The target is the adenylyltransferase and sulfurtransferase Uba4 from Notothenioidei, possibly a single domain of it.

Target sequence: MAGDKEKPESSAKLAEEEEMLGELKRERSGAQSAFTRKANILTRTANSSTEEKLKAEWDKFGSEYCNFISANTDYIEALSEADTENSRQQANNVGKMAEDCNQRFAEVEQEVKSFSGPDSLCLN

Starting minibinder sequence: SANADPIDEAKLLKRLLAEAERRFRETGMSKEALADIAAQMWAEVFGDDGRAIVRFRMNNQLEKLEAEIRRERGEN

A model of the two together, with the target as the first chain:
């Protein structure tokens, strides 16, 4: 407890780290919700949308997907740098949970492609 | 793939983004070319399954960077 040579950070630094992790977790949760809402809306309205409207909604959905993946990646990196057993386990857990979002993205992509036709394959 | 460590994936993605941003600022390469390079480097480590997704992610991040640069220059 008394050694200074191995512990360059202070209690204020640990509190800042915990606050940053909390913020990143909340941002991730919000981004996941936004992604899920957009996915649900798009799948419910795709068959009644014009081709132009469908492309615009696809672009918005893709942006929400990328927002979630960015937030998830930032959270994973911050958890890895905290370097505790619990934070490493949490990083692995949220990394695996992102696979559900990847699967959902692929499902929505297939549904949108079925309504947009082959000549609108710029989604890739 | 099946055994990819999410921590390793996140670290590589951050490295690839940092390099793409550096090149975008220093050379003016197109966002698409930089995204293609990052996706290829990803595929060399983790395989082709994630190539298209990484390309999509990198282009999105470079669009955000471009908007930030424009804002820094025109918004004092």

All structures and binding outcomes described here are computed predictions rather than measurements.

The first design carries N60H/Q61N in helix 3 of the binder, where N60 rests against target C66 and Q61 hydrogen-bonds to target S70. It comes out ahead of the starting design in the prediction and becomes the reference. H60 touches target S63 as well as C66, while the shorter N61 makes no steady contact. The broader histidine ring may outweigh the lost hydrogen bond, although neither mutation is tested alone.

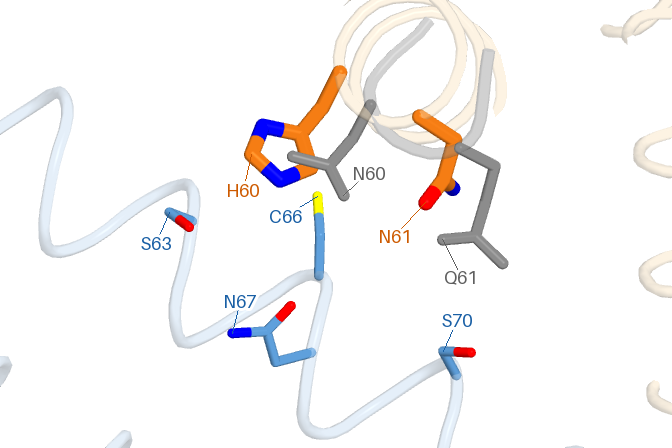
N60H/Q61N near target S63, C66, N67 and S70, with old side chains in gray, new ones in orange and target residues in blue. Each close-up shows one of several predicted models, with close polar atoms joined by dashes; only those that persist from model to model count as bonds in the text.

I7H/A10L alters helix 1, where I7 lies against target S80 and A91, and A10 against target I76. The calculation finds little to choose between this design and the reference, which stays. The binder shifts, and neither new residue holds a steady contact. Binder K14 loses its salt bridges to target D74 and E77, binder F56 leaves target C66, and binder A52 meets target F105. The even result probably reflects a different fit, so it says little about tolerance in the original pose.

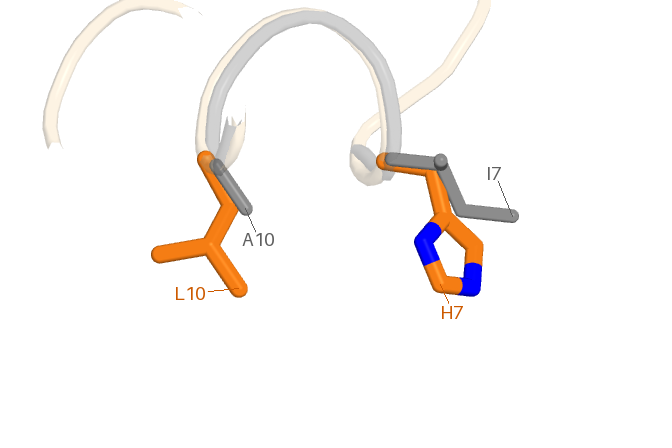
I7H/A10L, with the old binder superimposed on the new pose.

V45E/N61Q changes a helix 2 residue and restores the original glutamine in helix 3. Neither V45 nor N61 has a steady partner on the target. The pair is favored by the calculation and is carried forward. Q61 again hydrogen-bonds to target S70, binder P6 gains a contact with target N92, and E45 remains unengaged. Glutamine's longer reach is a plausible explanation, but an indirect contribution from E45 cannot be excluded.

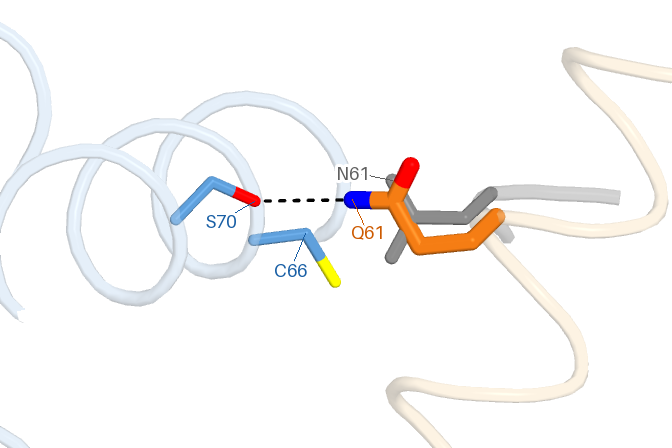
N61Q beside target C66 and S70.

I7L replaces the isoleucine touching target S80 and A91 with its isomer. This design falls far behind in the prediction. L7 keeps S80 but loses A91, and a new hydrogen bond from binder R57 to target S70 does not compensate. Isoleucine branches closer to the backbone than leucine, and that shape may fit better in this pose.

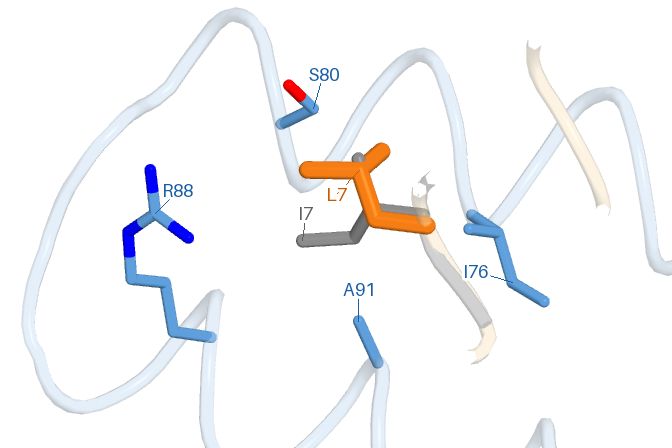
I7L among target I76, S80, R88 and A91.

A10H/H60L changes both contacting helices, at the alanine against target I76 and the histidine against target S63 and C66. The calculation strongly disfavors it. No reliable binding arrangement emerges, so there are no new contacts to interpret. Histidine may crowd the space that alanine occupies, but H60L could also be responsible.

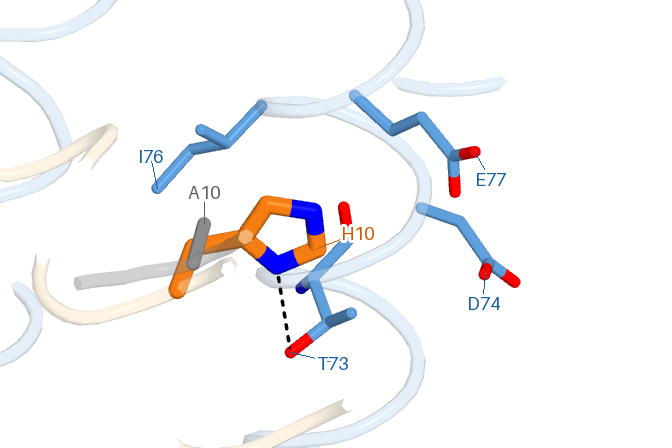
A10H with target T73, D74, I76 and E77.

K14R exchanges one positive side chain for another. In helix 1, K14 lies along target T73 and E77 and forms salt bridges with target D74 and E77. The design comes out behind in the prediction. R14 preserves the salt bridges and the packing against E77 but loses T73. In this background, lysine's slimmer chain seems better able to combine charge pairing with close packing.

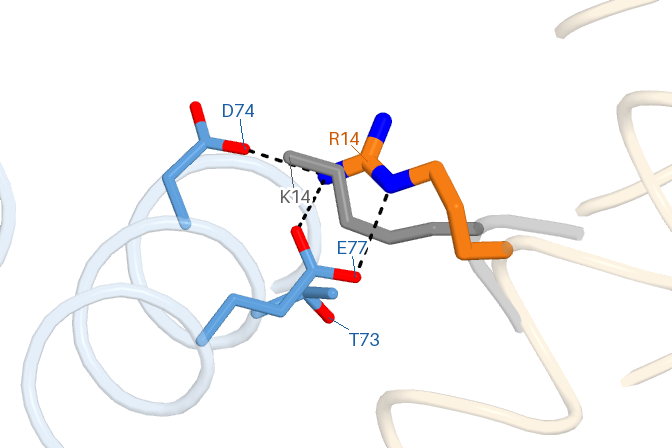
K14R facing target T73, D74 and E77.

K14Q puts a neutral amide in place of the same lysine, the partner of target T73, D74 and E77. It is heavily disfavored by the calculation, and the binder cannot be placed with confidence. Glutamine can hydrogen-bond but cannot form salt bridges. Set beside the milder loss with arginine, this suggests that the target's acidic pair needs a positive partner.

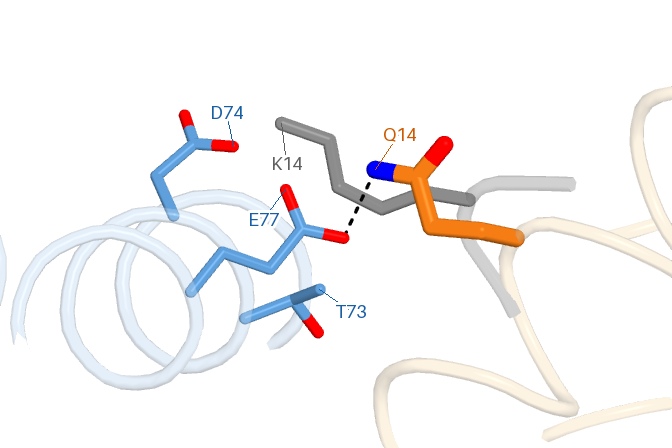
K14Q opposite target T73, D74 and E77.

In P6F/F56L, the proline of helix 1 starts out touching target N92 and G95, and the phenylalanine of helix 3 touches target G62, Y65, C66 and F105. The prediction puts this design behind the reference. F6 extends to target K96 and E99, and binder L13 picks up target T73, but L56 no longer reaches G62. Losing the broad aromatic ring at position 56 may cost more than the added contacts return, though the two effects are not separated.

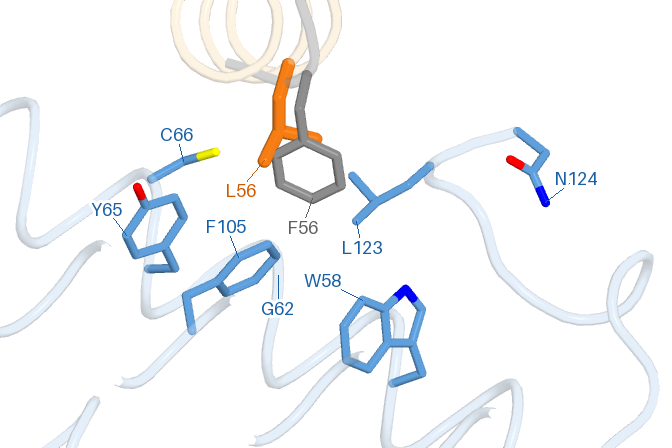
F56L near target G62, Y65, C66 and F105.

I7L/K14R combines two earlier mutations, replacing the isoleucine on target S80 and A91 and the lysine on target T73, D74 and E77. It comes out far behind in the prediction, with no dependable pose. Each mutation is unfavorable alone on this reference, and together they probably loosen the hold of helix 1 too much.

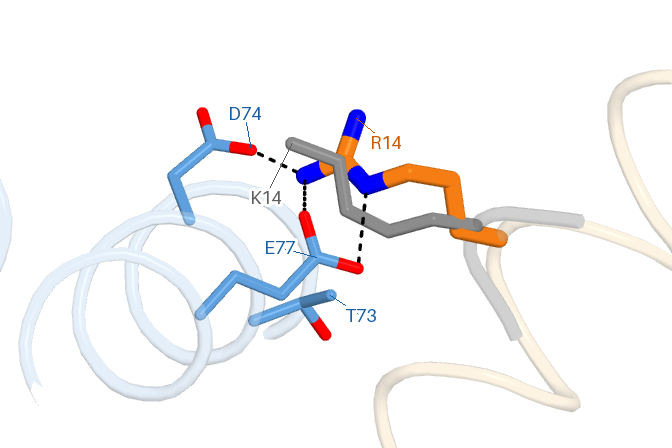
K14R from the I7L/K14R design, with target T73, D74 and E77.

K11R/K14P changes a lysine that only grazes target S80, along with the lysine paired with target D74 and E77. The calculation disfavors this design by a wide margin and finds no convincing placement. Proline removes the charge at position 14 and, lacking a backbone amide hydrogen, tends to disrupt helices. It is the likelier cause, although the effect of K11R is unknown.

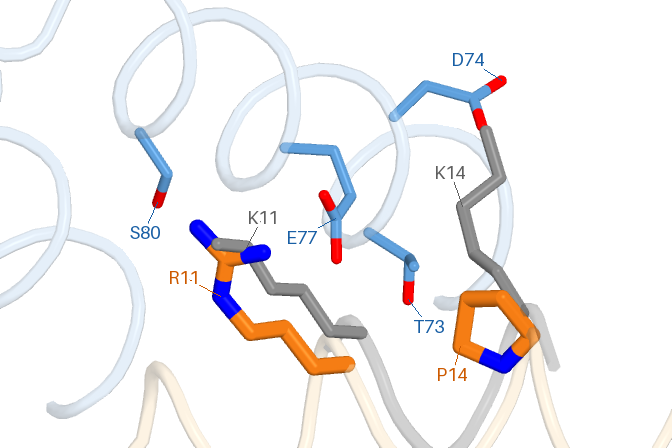
K11R/K14P near target T73, D74, E77 and S80.

F56L/H60Y alters residues one turn apart in helix 3, which between them cover target G62, S63, Y65, C66 and F105. The design lands far behind in the prediction, and its position on the target is uncertain. Shrinking one side chain while enlarging its neighbor may spoil their joint fit around C66. Both designs containing L56 lose ground, but each has a second mutation.

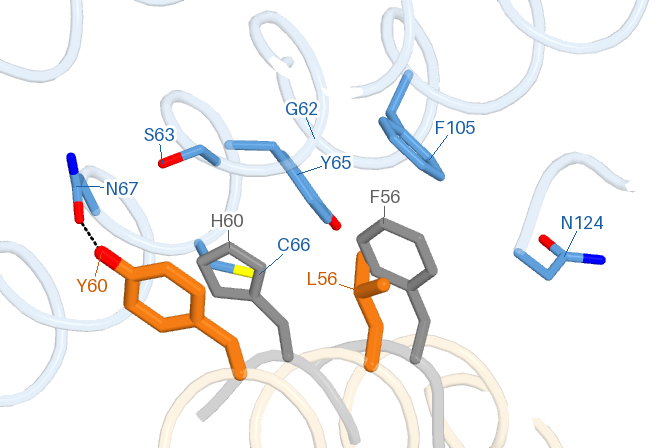
F56L/H60Y with target G62, S63, Y65, C66 and F105.

R57Y replaces a helix 3 arginine that leans on target Y65 and I69. It is strongly favored by the calculation and becomes the reference, joining E45 and H60. Y57 packs against target C66 and I69 and hydrogen-bonds to target S70, while the Y65 contact is given up and binder P6 lets go of target N92. Tyrosine appears well matched to this uncharged patch, offering a ring for the nonpolar side chains and a hydroxyl for the serine.

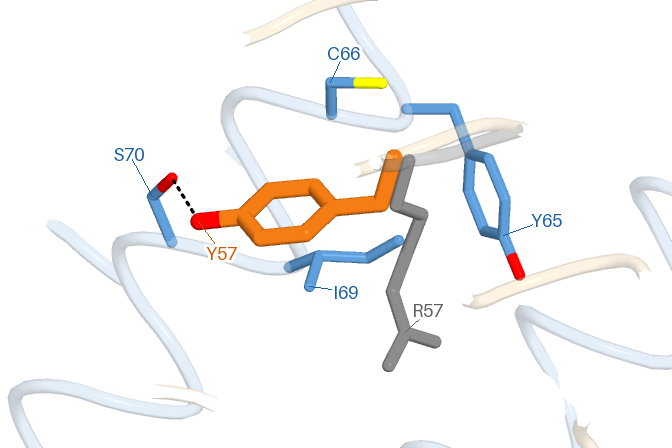
R57Y beside target Y65, C66, I69 and S70.

D5N/P6Q changes a loop aspartate that brushes target N92 and the adjoining proline, which sits on target G95. The design comes out level in the prediction and is not kept. N5 remains marginal. Q6 touches target N92, G95 and K96, with a backbone hydrogen bond to N92 and another hydrogen bond to target E99. These additions bring no evident benefit, perhaps because polar groups at an exposed edge are served equally well by water.

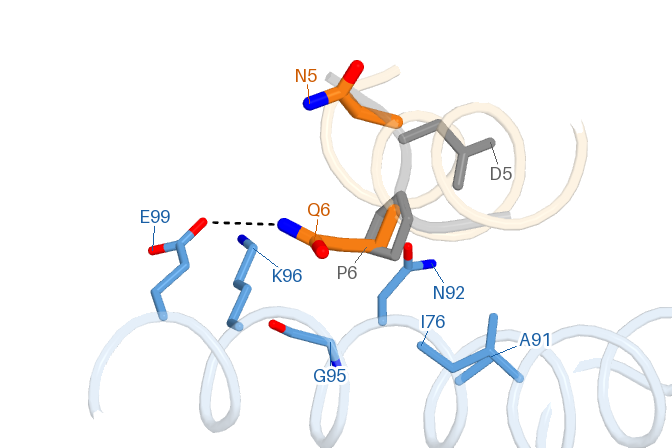
D5N/P6Q near target N92, G95, K96 and E99.

K14R/H60D revisits the lysine on target T73, D74 and E77 and the histidine on target S63 and C66. The calculation neither favors nor disfavors it, and the reference stands. R14 again keeps the salt bridges without T73. D60 touches only C66, but binder K64 gains hydrogen bonds to target S63 and N67. Those bonds, or the presence of Y57, may offset the earlier cost of arginine.

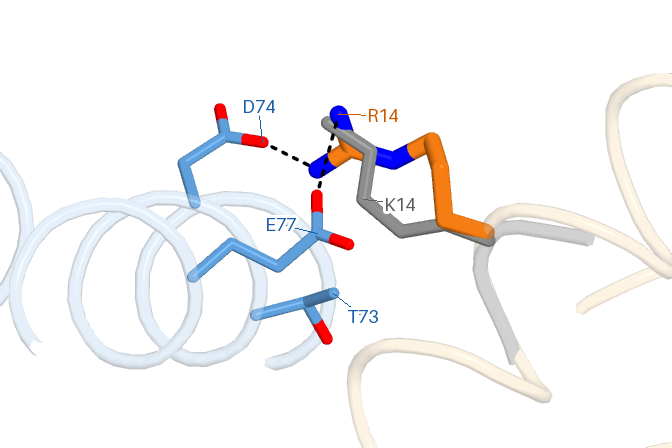
K14R from the K14R/H60D design, facing target T73, D74 and E77.

K14R/F56Y pairs the same lysine replacement with a hydroxyl on the ring that contacts target G62, Y65, C66 and F105. Predicted binding is essentially unchanged, so neither mutation is retained. R14 behaves as before, and Y56 keeps all of the ring's partners except Y65. Tyrosine seems an adequate substitute, and this second even result with R14 hints that the Y57 background is more forgiving.

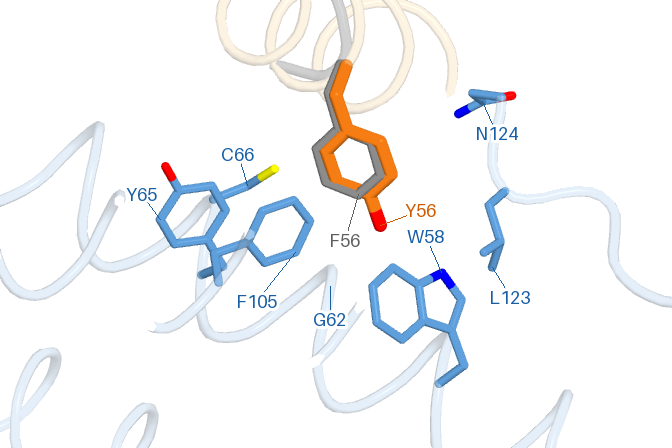
F56Y near target G62, Y65, C66 and F105.

A10S/Y57S introduces serine at the alanine touching target T73 and I76 and at the tyrosine touching target C66, I69 and S70. This design is sharply disfavored by the calculation. S10 retains only I76, while S57 scarcely reaches C66 and I69 and makes no hydrogen bond to S70. Given the gain from R57Y alone, losing the ring probably explains much of the decline, though a polar group at position 10 may add to it.

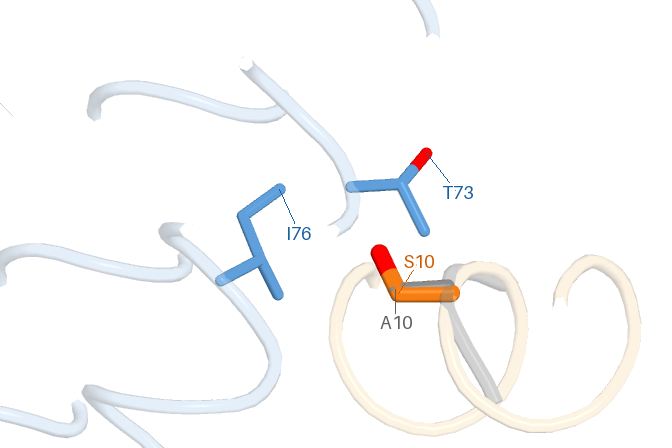
A10S beside target T73 and I76.

P6H puts histidine in place of the proline resting on target G95. The prediction shows no real difference, and proline stays. H6 spreads across target N92, G95, K96 and E99. As with glutamine, wider contact here does not translate into stronger predicted binding.

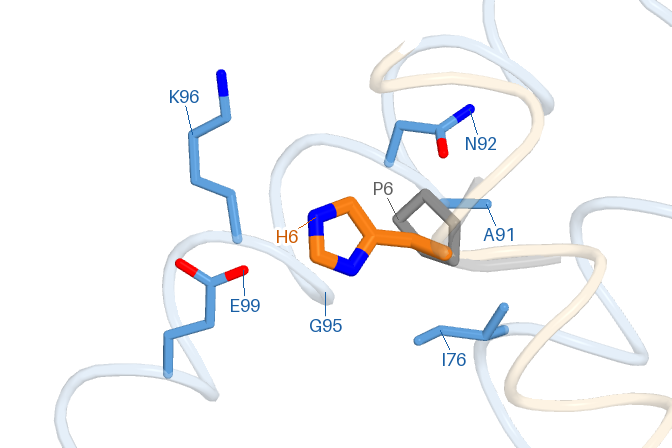
P6H near target N92, G95, K96 and E99.

The best design overall is the reference established by R57Y. It differs from the start by V45E/R57Y/N60H, comes out far ahead of it in the prediction, and has a confidently modelled interface.

Final sequence: SANADPIDEAKLLKRLLAEAERRFRETGMSKEALADIAAQMWAEEFGDDGRAIVRFYMNHQLEKLEAEIRRERGEN

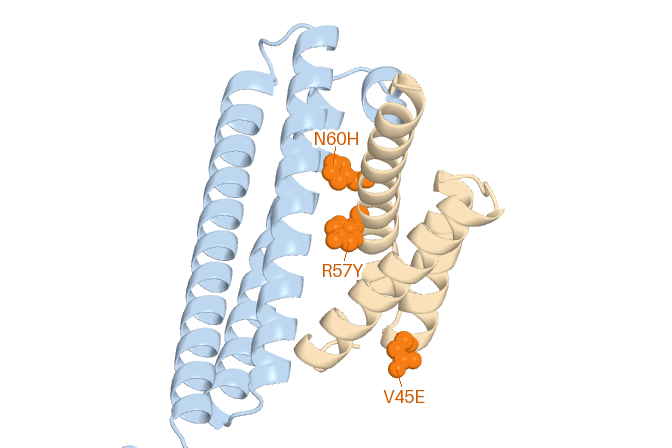
The final complex, with the target in pale blue, the binder in pale orange and the side chains that differ from the start as orange spheres.

Against this target, the predictions favor a binder that engages through helices 1 and 3. In helix 1, they favor isoleucine at position 7 against target S80 and A91, probably a small alanine at 10 against target T73 and I76, and a positive charge at 14 for target D74 and E77, with lysine the safest choice. In helix 3, the clearest preference is tyrosine at 57, which covers target C66 and I69 and hydrogen-bonds to S70. An aromatic ring at 56 appears to suit target G62, C66 and F105. Histidine at 60 fits against target S63 and C66, although aspartate is tolerated alongside R14.

The calculations argue against leucine at 7 and an uncharged residue at 14. With less certainty, because these mutations come in pairs, they also discourage histidine or serine at 10, leucine at 56, serine at 57, and leucine or tyrosine at 60. Extending position 6 toward target K96 and E99 adds contacts but offers no predicted advantage.